Designing a minibinder against an aphid farnesol dehydrogenase-like protein

A β-strand with an available edge poses a two-part chemical problem. Its backbone amides and carbonyls need hydrogen-bonding partners in the right register, while the side chains around it, some oily and some charged, need neighbours of suitable shape and polarity. The site considered here, on farnesol dehydrogenase-like isoform X3 from Aphis craccivora, is such a strand flanked by helices. All structures and binding effects described below are computed estimates that await experimental confirmation.

The target sequence, which may be one domain of the protein, is: MEKWNGKVAVVTGASSGIGEETCRQLVEKGMIVVGFARREDKLQVLEKDLKGKLGKFYYLKVDLCSEENILEAFDWVKKTLKSVDVLINNAGVWKYSDLLGNTNDWKQMFDTNVIGANICSREAIKIMEEIQIKEGHIININR

The starting 63-residue minibinder is: MRRYAIVNIFSDSDGGIRVEVEAVDVEPDEELLELLLSILRRFRDLDFSFFEWDDGRVYFYRN

Modelled complex:
């Protein structure tokens, strides 16, 4: 992991579960991590827990159903941190997707799990190409 | 020429994990991938013996 010291990782769904633990472990290994999630209160707790670790943690309140919100978040990362070396698409909304589900729930799941992840990947790739990244990673966690 | 790896990690209902790699101009970093898989094992109660790399895909075998 030493090659990743000071490298920038964006983690979606950062406020709990796999996303939170991923943020913790990457920061402990020396990465600069930006956590995207809707639960700002949980992100603030994570930030306090990670102060003084080898890496650094930042968070942004991001709703993956909002393209504008995603674009603003990646603009901040580009201007502040100048790179995205790793993108981890972990955010997801779990609803029962049966034949009797309602359209709004299906649309929200699709907008978050598919469209939002694809927008994040697009914006990460744009930054990687602009800086001529040598070794970028886009990691999708599909549940 | 792309200089990034796209890694798709799938978890199925029987506890298997499948990894697919797309647009490989850069192979996935083994240490980074293992760190992520160790996290997934905690949250999925999965145990791995080893994994294979074949045709741009990585296969994981459960004990």
């Amino acid at each position: 992991m030493e090659k990743w010291n000071g490298k920038v990782a964006v983690v979606t769904g950062a406020s709990s579960g796999i996303g939170e633990e991923t943020c913790r472990q990457l920061v402990e290994k020396g990465m600069i991590v930006v956590g995207f999630a809707r639960r700002e209160d949980k992100l603030q707790v994570l930030e306090k827990d990670l102060k003084g670790k080898l890496g650094k943690f930042y968070y942004l309140k991001v709703d993956l159903c909002s393209e504008e919100n995603i674009l603003e978040a990646f603009d901040w990362v580009k201007k502040t941190l100048k790179s995205v070396d790793v993108l981890i698409n972990n955010a997801g909304v779990w609803k029962y997707s049966d034949l009797l589900g309602n359209t709004n729930d299906w649309k929200q799941m699709f907008d978050t799990n598919v469209i939002g992840a694809n927008i994040c990947s697009r914006e990460a790739i744009k930054i990687m190409e602009e800086i001529q990244i040598k070794e970028g990673h886009i990691i999708n966690i599909n549940r | 020429m792309r200089r990034y790896a796209i890694v798709n990690i799938f978890s199925d209902s029987d506890g298997g994990i499948r990894v697919e790699v797309e647009a490989v101009d850069v192979e996935p970093d083994e240490e980074l991938l293992e760190l992520l898989l160790s996290i997934l094992r905690r949250f999925r109660d999965l145990d791995f013996s080893f994994f294979e790399w074949d045709d741009g895909r990585v296969y994981f075998y459960r004990n």

The binder lays its first strand alongside the target's, with backbone hydrogen bonds running from target Gly136 to Asn142. Its helix covers the adjoining surface, which includes target Trp4, Ile18, Glu21, Ile88 and Ile139. Each mutant is compared with the parent sequence, meaning the best design up to that point.

Within the binder, the I39V swap is not predicted to alter affinity for the target. Ile39, in the binder's helix, lies against target Ile18, Glu21, Thr22 and Gln25. Valine, one carbon smaller, gives up Thr22 but keeps the rest. Elsewhere, binder Leu35 reaches target Leu26, and binder Ile6 loses target Ile138. The extra carbon appears dispensable, and the parent sequence stays.

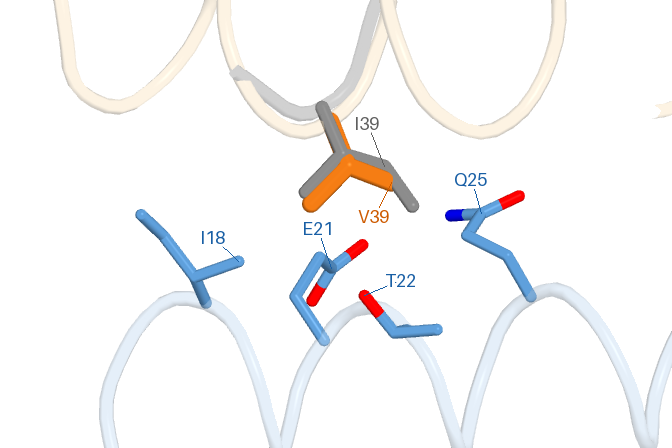
I39V beside target Ile18, Glu21, Thr22 and Gln25, with the old side chain in gray, the new one in orange and target residues in blue. Throughout, dashed lines are the polar contacts of just the one model drawn; only those that persist from model to model count as bonds in the text.

The L32E mutant shows greatly reduced predicted binding and is set aside. Leu32, early in the binder's helix, nestles among target Trp4, Val86, His137 and Ile139. With glutamate there, no reliable complex emerges. The likely reason is that a carboxylate would have to shed its water to enter this largely nonpolar pocket.

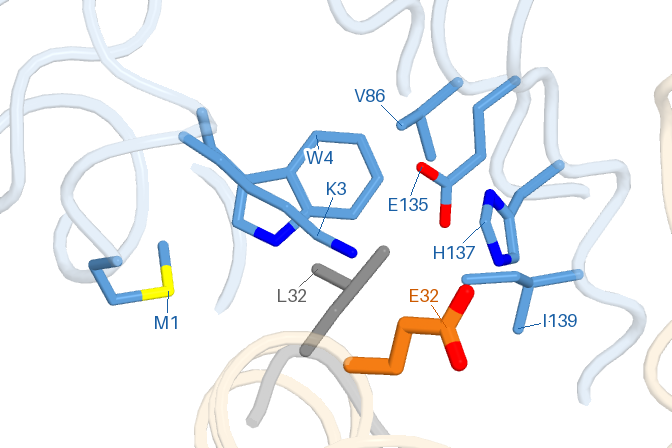
L32E with target residues including Trp4, Val86, His137 and Ile139.

The S11V mutant shows better predicted binding and becomes the parent sequence. Residue 11, on the binder's first strand, makes the same backbone hydrogen bond to target Asn142 before and after, while binder Ile6 loosens from target Ile138. The contacts therefore do not explain the gain. Valine's preference for β-structure may steady this end of the paired strand.

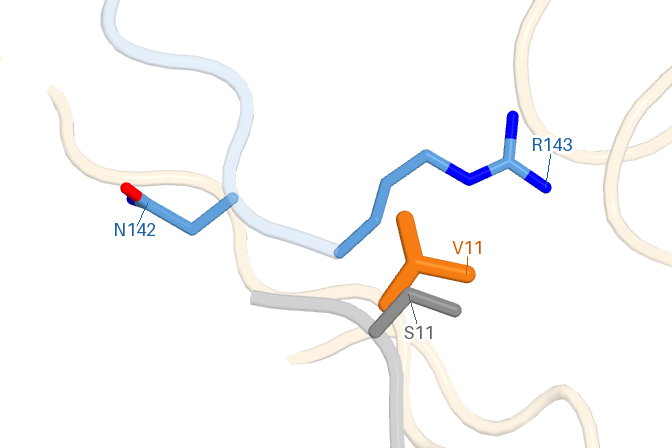
S11V beside target Asn142 and Arg143.

The L35I/L36I/N63D mutant is expected to leave the binder better able to bind, and all three swaps are carried forward. In the binder's helix, Leu35 lay against target Met1, Gln25 and Lys29, whereas Ile35 meets Met1 and Leu26. Ile36 only grazes target Ile88 and Ile139, which Leu36 touched more firmly, along with Thr22 and Ile141. The binder's terminal residue 63 has no lasting contact in either form. The binder settles differently, perhaps fitting the nonpolar surface better, but no single swap can be credited.

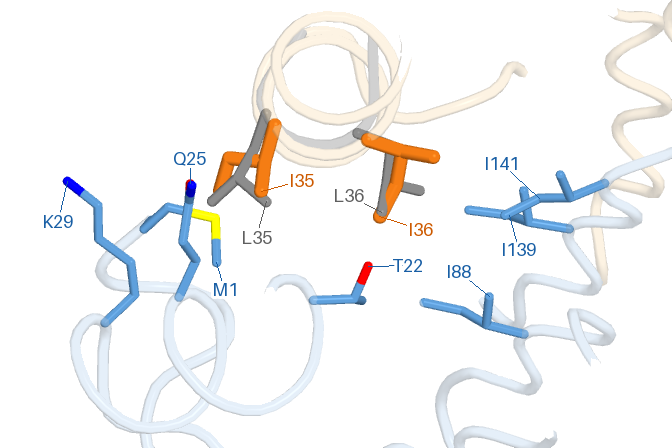
L35I and L36I among target residues including Met1, Gln25, Lys29, Ile88 and Ile139.

N8A/L32Y/V58A seems, in the model, to diminish affinity sharply, and is discarded. No credible bound arrangement is found. Alanine cannot make the side-chain hydrogen bond from binder Asn8 to target Asn140, and binder Val58 had only skimmed target Trp94. Tyrosine is bulkier and more polar than Leu32 and may not fit the pocket by target Trp4. That reading agrees with L32E, although the other swaps could contribute.

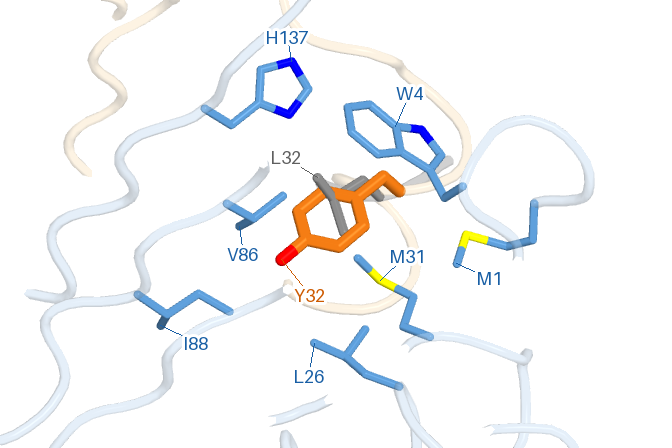
L32Y with target residues including Trp4, Leu26, Met31, Val86 and His137.

For the R3W/R42P/F60L mutant, predicted binding is far weaker than that of the parent sequence, which is retained. Binder Trp3 keeps the arginine's contacts with target Ile133 and Lys134 and its backbone bond to Gly136, but loses the hydrogen bond to the Lys134 backbone. Binder Pro42 abolishes the salt bridge to target Glu21, and Leu60 drops a faint contact with target Trp94. The binder also moves. Proline lacks an amide hydrogen and may disrupt the helix, making it a plausible but unproven culprit.

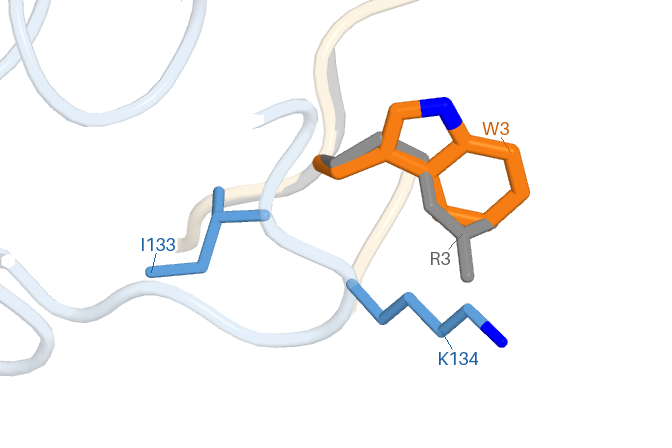
R3W beside target Ile133 and Lys134.

Within the binder, the I6R/Y59K swaps leave computed affinity about the same, and neither is kept. Ile6, on the paired strand, only brushes target Ile138 and Asn140, and arginine adds similarly light touches on Ser121 and Ile125. Binder Lys59 gives up the tyrosine's marginal contact with target Trp94. The binder shifts, and its Glu31 no longer leans on target Met1. Both swapped positions appear peripheral enough to accept a charge.

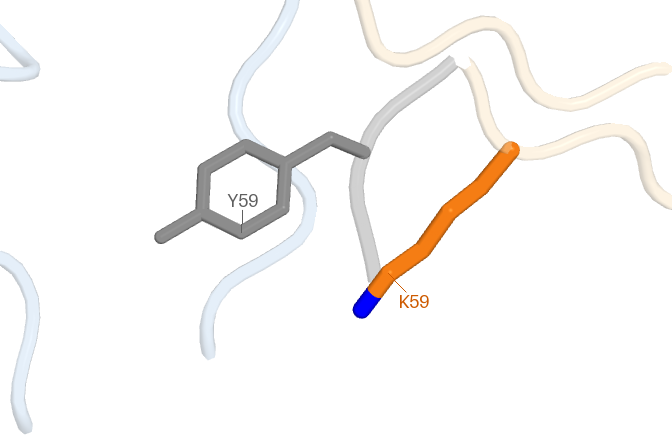
Y59K, with the old binder laid onto the new pose and no target residue near enough to be drawn.

The P28L/L32M/F48M mutant shows reduced binding in the prediction and is dropped. Binder loop residue 28 grazes target His137 either way, and loop residue 48 stays clear of the target. Met32 keeps target Trp4 but trades Val86, His137 and Ile139 for Leu26 and Met31, while binder Asp29 moves against His137. This suggests that being nonpolar is not enough at position 32, and that leucine's branched shape matters, though the swap is not tested alone.

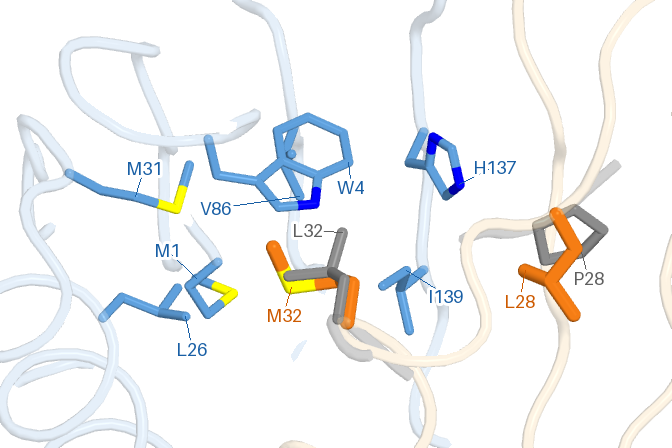
L32M and P28L near target residues including Trp4, Leu26, Met31, Val86, His137 and Ile139.

The F43E mutant shows essentially unchanged predicted binding, so the parent sequence stands. Phe43, late in the binder's helix, covers target Gly17, Ile18 and Glu21. Glutamate keeps only Ile18 as the binder adjusts its position. This spot probably lies at the rim of the interface, where a carboxylate can remain in water.

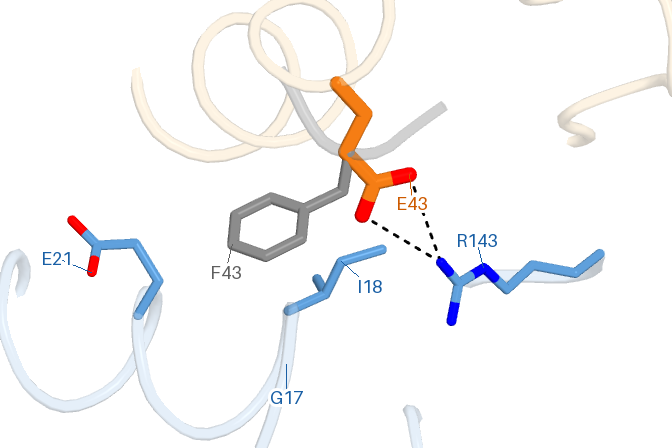
F43E near target Gly17, Ile18, Glu21 and Arg143.

The D45N/F48W mutant is expected to leave the binder just as able to bind, and is not adopted. Neither binder loop position had a persistent target contact. Asn45 still has none, and the larger Trp48 just reaches target Arg143 as the binder shifts. So glancing a contact probably adds little.

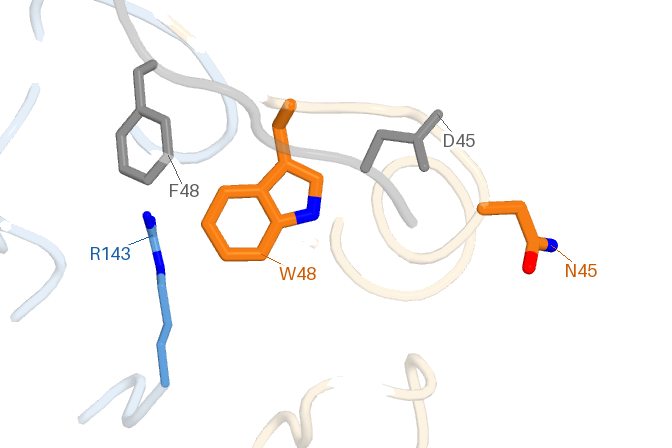
F48W and D45N near target Arg143, with the old binder laid onto the new pose.

V24S/I39V seems to enhance modelled affinity, and this mutant becomes the parent sequence. Binder loop residue 24 makes no steady contact as valine or serine. Binder Val39 keeps target Ile18 and Glu21 but releases Thr22 and Gln25, so the contacts do not account for the gain. Because I39V alone was neutral earlier, the benefit may come from Ser24, or from valine fitting better now that residues 35 and 36 have changed.

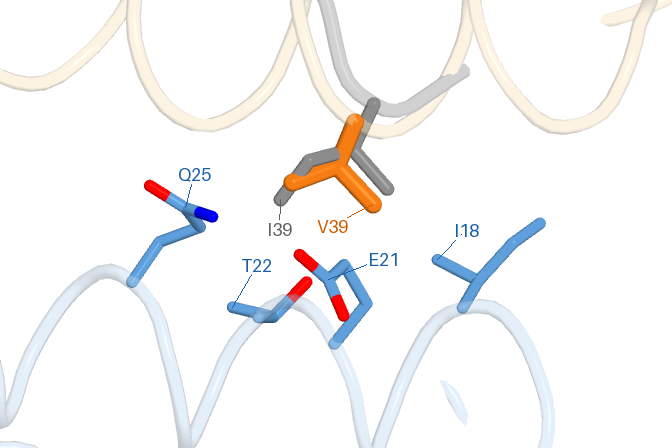
I39V with target Ile18, Glu21, Thr22 and Gln25.

For the E31D mutant, computed binding is on par with that of the parent sequence, and glutamate stays. Either acid, near the start of the binder's helix, hydrogen-bonds to the backbone of target Met1, and the shorter aspartate also rests against that residue. Binder Tyr4 gains target Ile138 and binder Ile36 gains target Ile139, without clear benefit. Both lengths of side chain appear to serve.

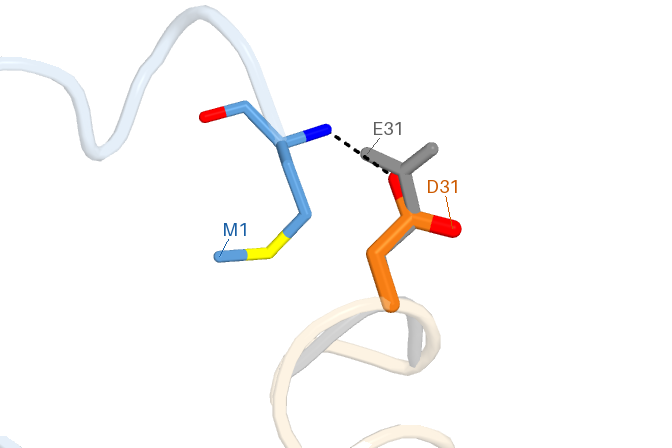
E31D beside target Met1.

Within the binder, the V26A/D29N/L40D swaps are predicted to decrease affinity greatly, and are rejected. Binder Ala26 loses the valine's contact with target Glu135. In the same loop, Asn29 replaces a like-charge encounter with Glu135 by a hydrogen bond, but forfeits the salt bridge to target Lys3 and the hydrogen bond to Trp4. In the helix, Asp40 hardly reaches target Ile18 and Ile141, which leucine covered. Binder Ile36 gains target Ile139, yet the lost polar bonds and a charge beside nonpolar residues probably outweigh such gains.

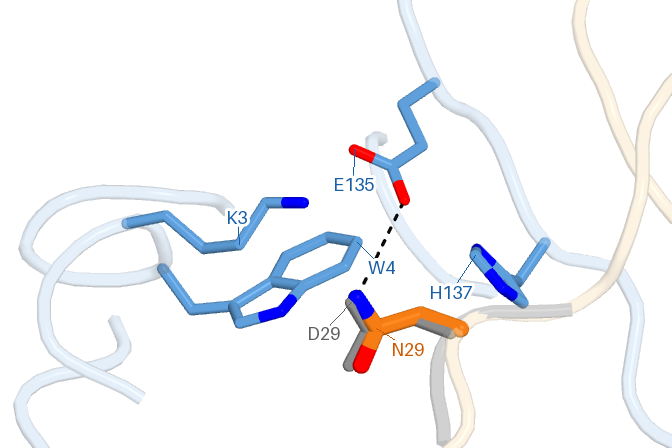
D29N with target Lys3, Trp4, Glu135 and His137.

The F43E mutant, made now in the updated parent sequence, again shows unchanged predicted binding and is not kept. Binder Glu43 retains target Ile18, loses the ring's contacts with Gly17 and Glu21, and sits near the like charge of Glu21. The binder repositions, bringing its Ile36 against target Ile139. The repeat supports the view that position 43 need not be aromatic.

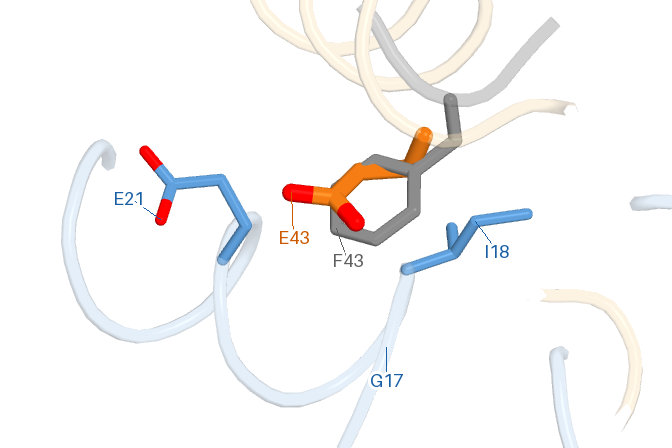
F43E beside target Gly17, Ile18 and Glu21.

The V11D/D29Y/V39H mutant shows much poorer predicted binding and is discarded. Binder Asp11 keeps the backbone bond to target Asn142 and touches Arg143, but aspartate is a poor strand former. Binder Tyr29 lies against target Lys3, Trp4 and His137 without the aspartate's salt bridge or its hydrogen bond to Trp4. Binder His39 leaves target Ile18 for Thr22 and Gln25, and binder Phe43 loses target Glu21. New contacts from binder Tyr4, Ile35 and Ile36 do not compensate. Losing Asp29 is common to this mutant and V26A/D29N/L40D, which implicates it without isolating it.

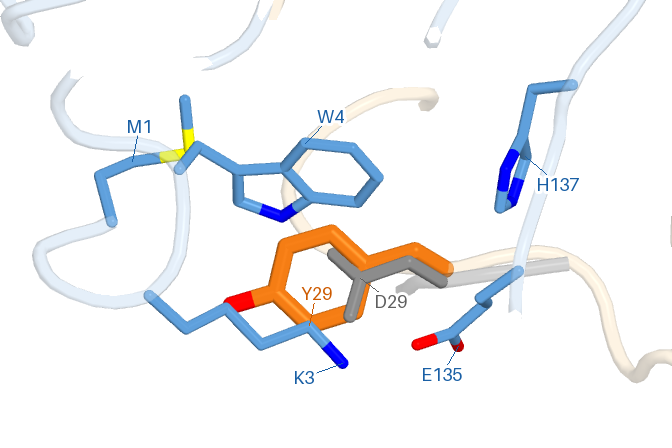
D29Y with target Met1, Lys3, Trp4, Glu135 and His137.

The I6N/I9V/R42Q mutant is expected to leave the binder less able to bind, and the parent sequence is retained. Binder Asn6 gains a hydrogen bond to target Asn140. Binder Val9 preserves the strand pairing but no longer reaches target Ile139, and binder Gln42 exchanges the Glu21 salt bridge for light contact with target Glu21 and Gln25. As the binder shifts, its Tyr4 gains target Ile138 and its Ile36 loses target Ile88. The new hydrogen bond apparently cannot repay the lost packing and charge pairing.

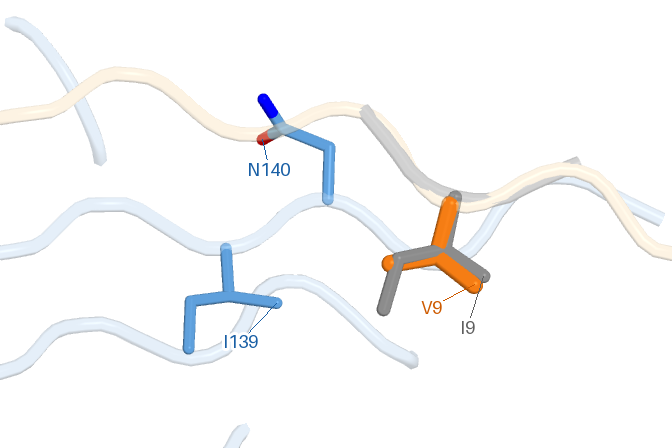
I9V beside target Ile139 and Asn140.

The best design overall carries S11V/V24S/L35I/L36I/I39V/N63D. Its predicted binding is far better than that of the starting minibinder, and its interface is modelled with confidence.

Its sequence is: MRRYAIVNIFVDSDGGIRVEVEASDVEPDEELLEIILSVLRRFRDLDFSFFEWDDGRVYFYRD

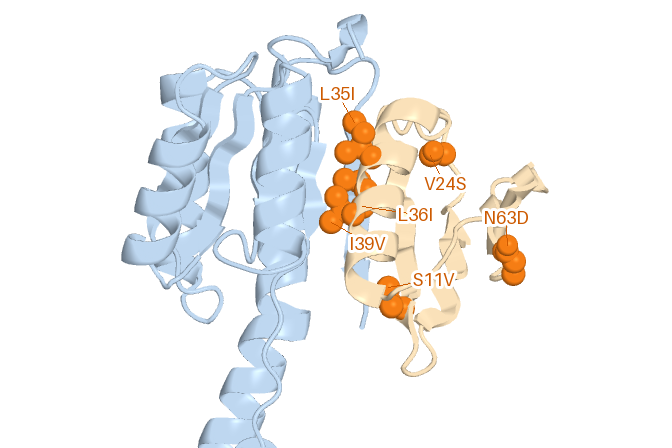
The final complex, with the target in pale blue, the binder in pale orange and side chains that differ from the start as orange spheres.

For this target, the predictions favor a strand that pairs with target Gly136 to Asn142 through binder residues 3, 5, 7, 9 and 11. Valine is preferred to serine at 11, and the favored design keeps Val7 and Ile9 against target Ile139, with Asn8 bonded to target Asn140. On the helix, they favor leucine at 32, in the pocket formed by target Trp4, Val86, His137 and Ile139, supported by aliphatic side chains at 35, 36, 39 and 40.

Around this core, they favor Asp29 facing target Lys3 and Trp4, Arg42 facing target Glu21, and Arg3 bonded to the backbone of target Lys134, although this evidence comes from combined swaps. Binder positions 6, 43, 45, 48 and 59 appear tolerant, and 31 accepts either acid. The clearest thing to avoid is a negative charge at 32. With less certainty, the predictions also disfavor other shapes there, an acid at 40, proline within the helix, and the loss of either salt bridge.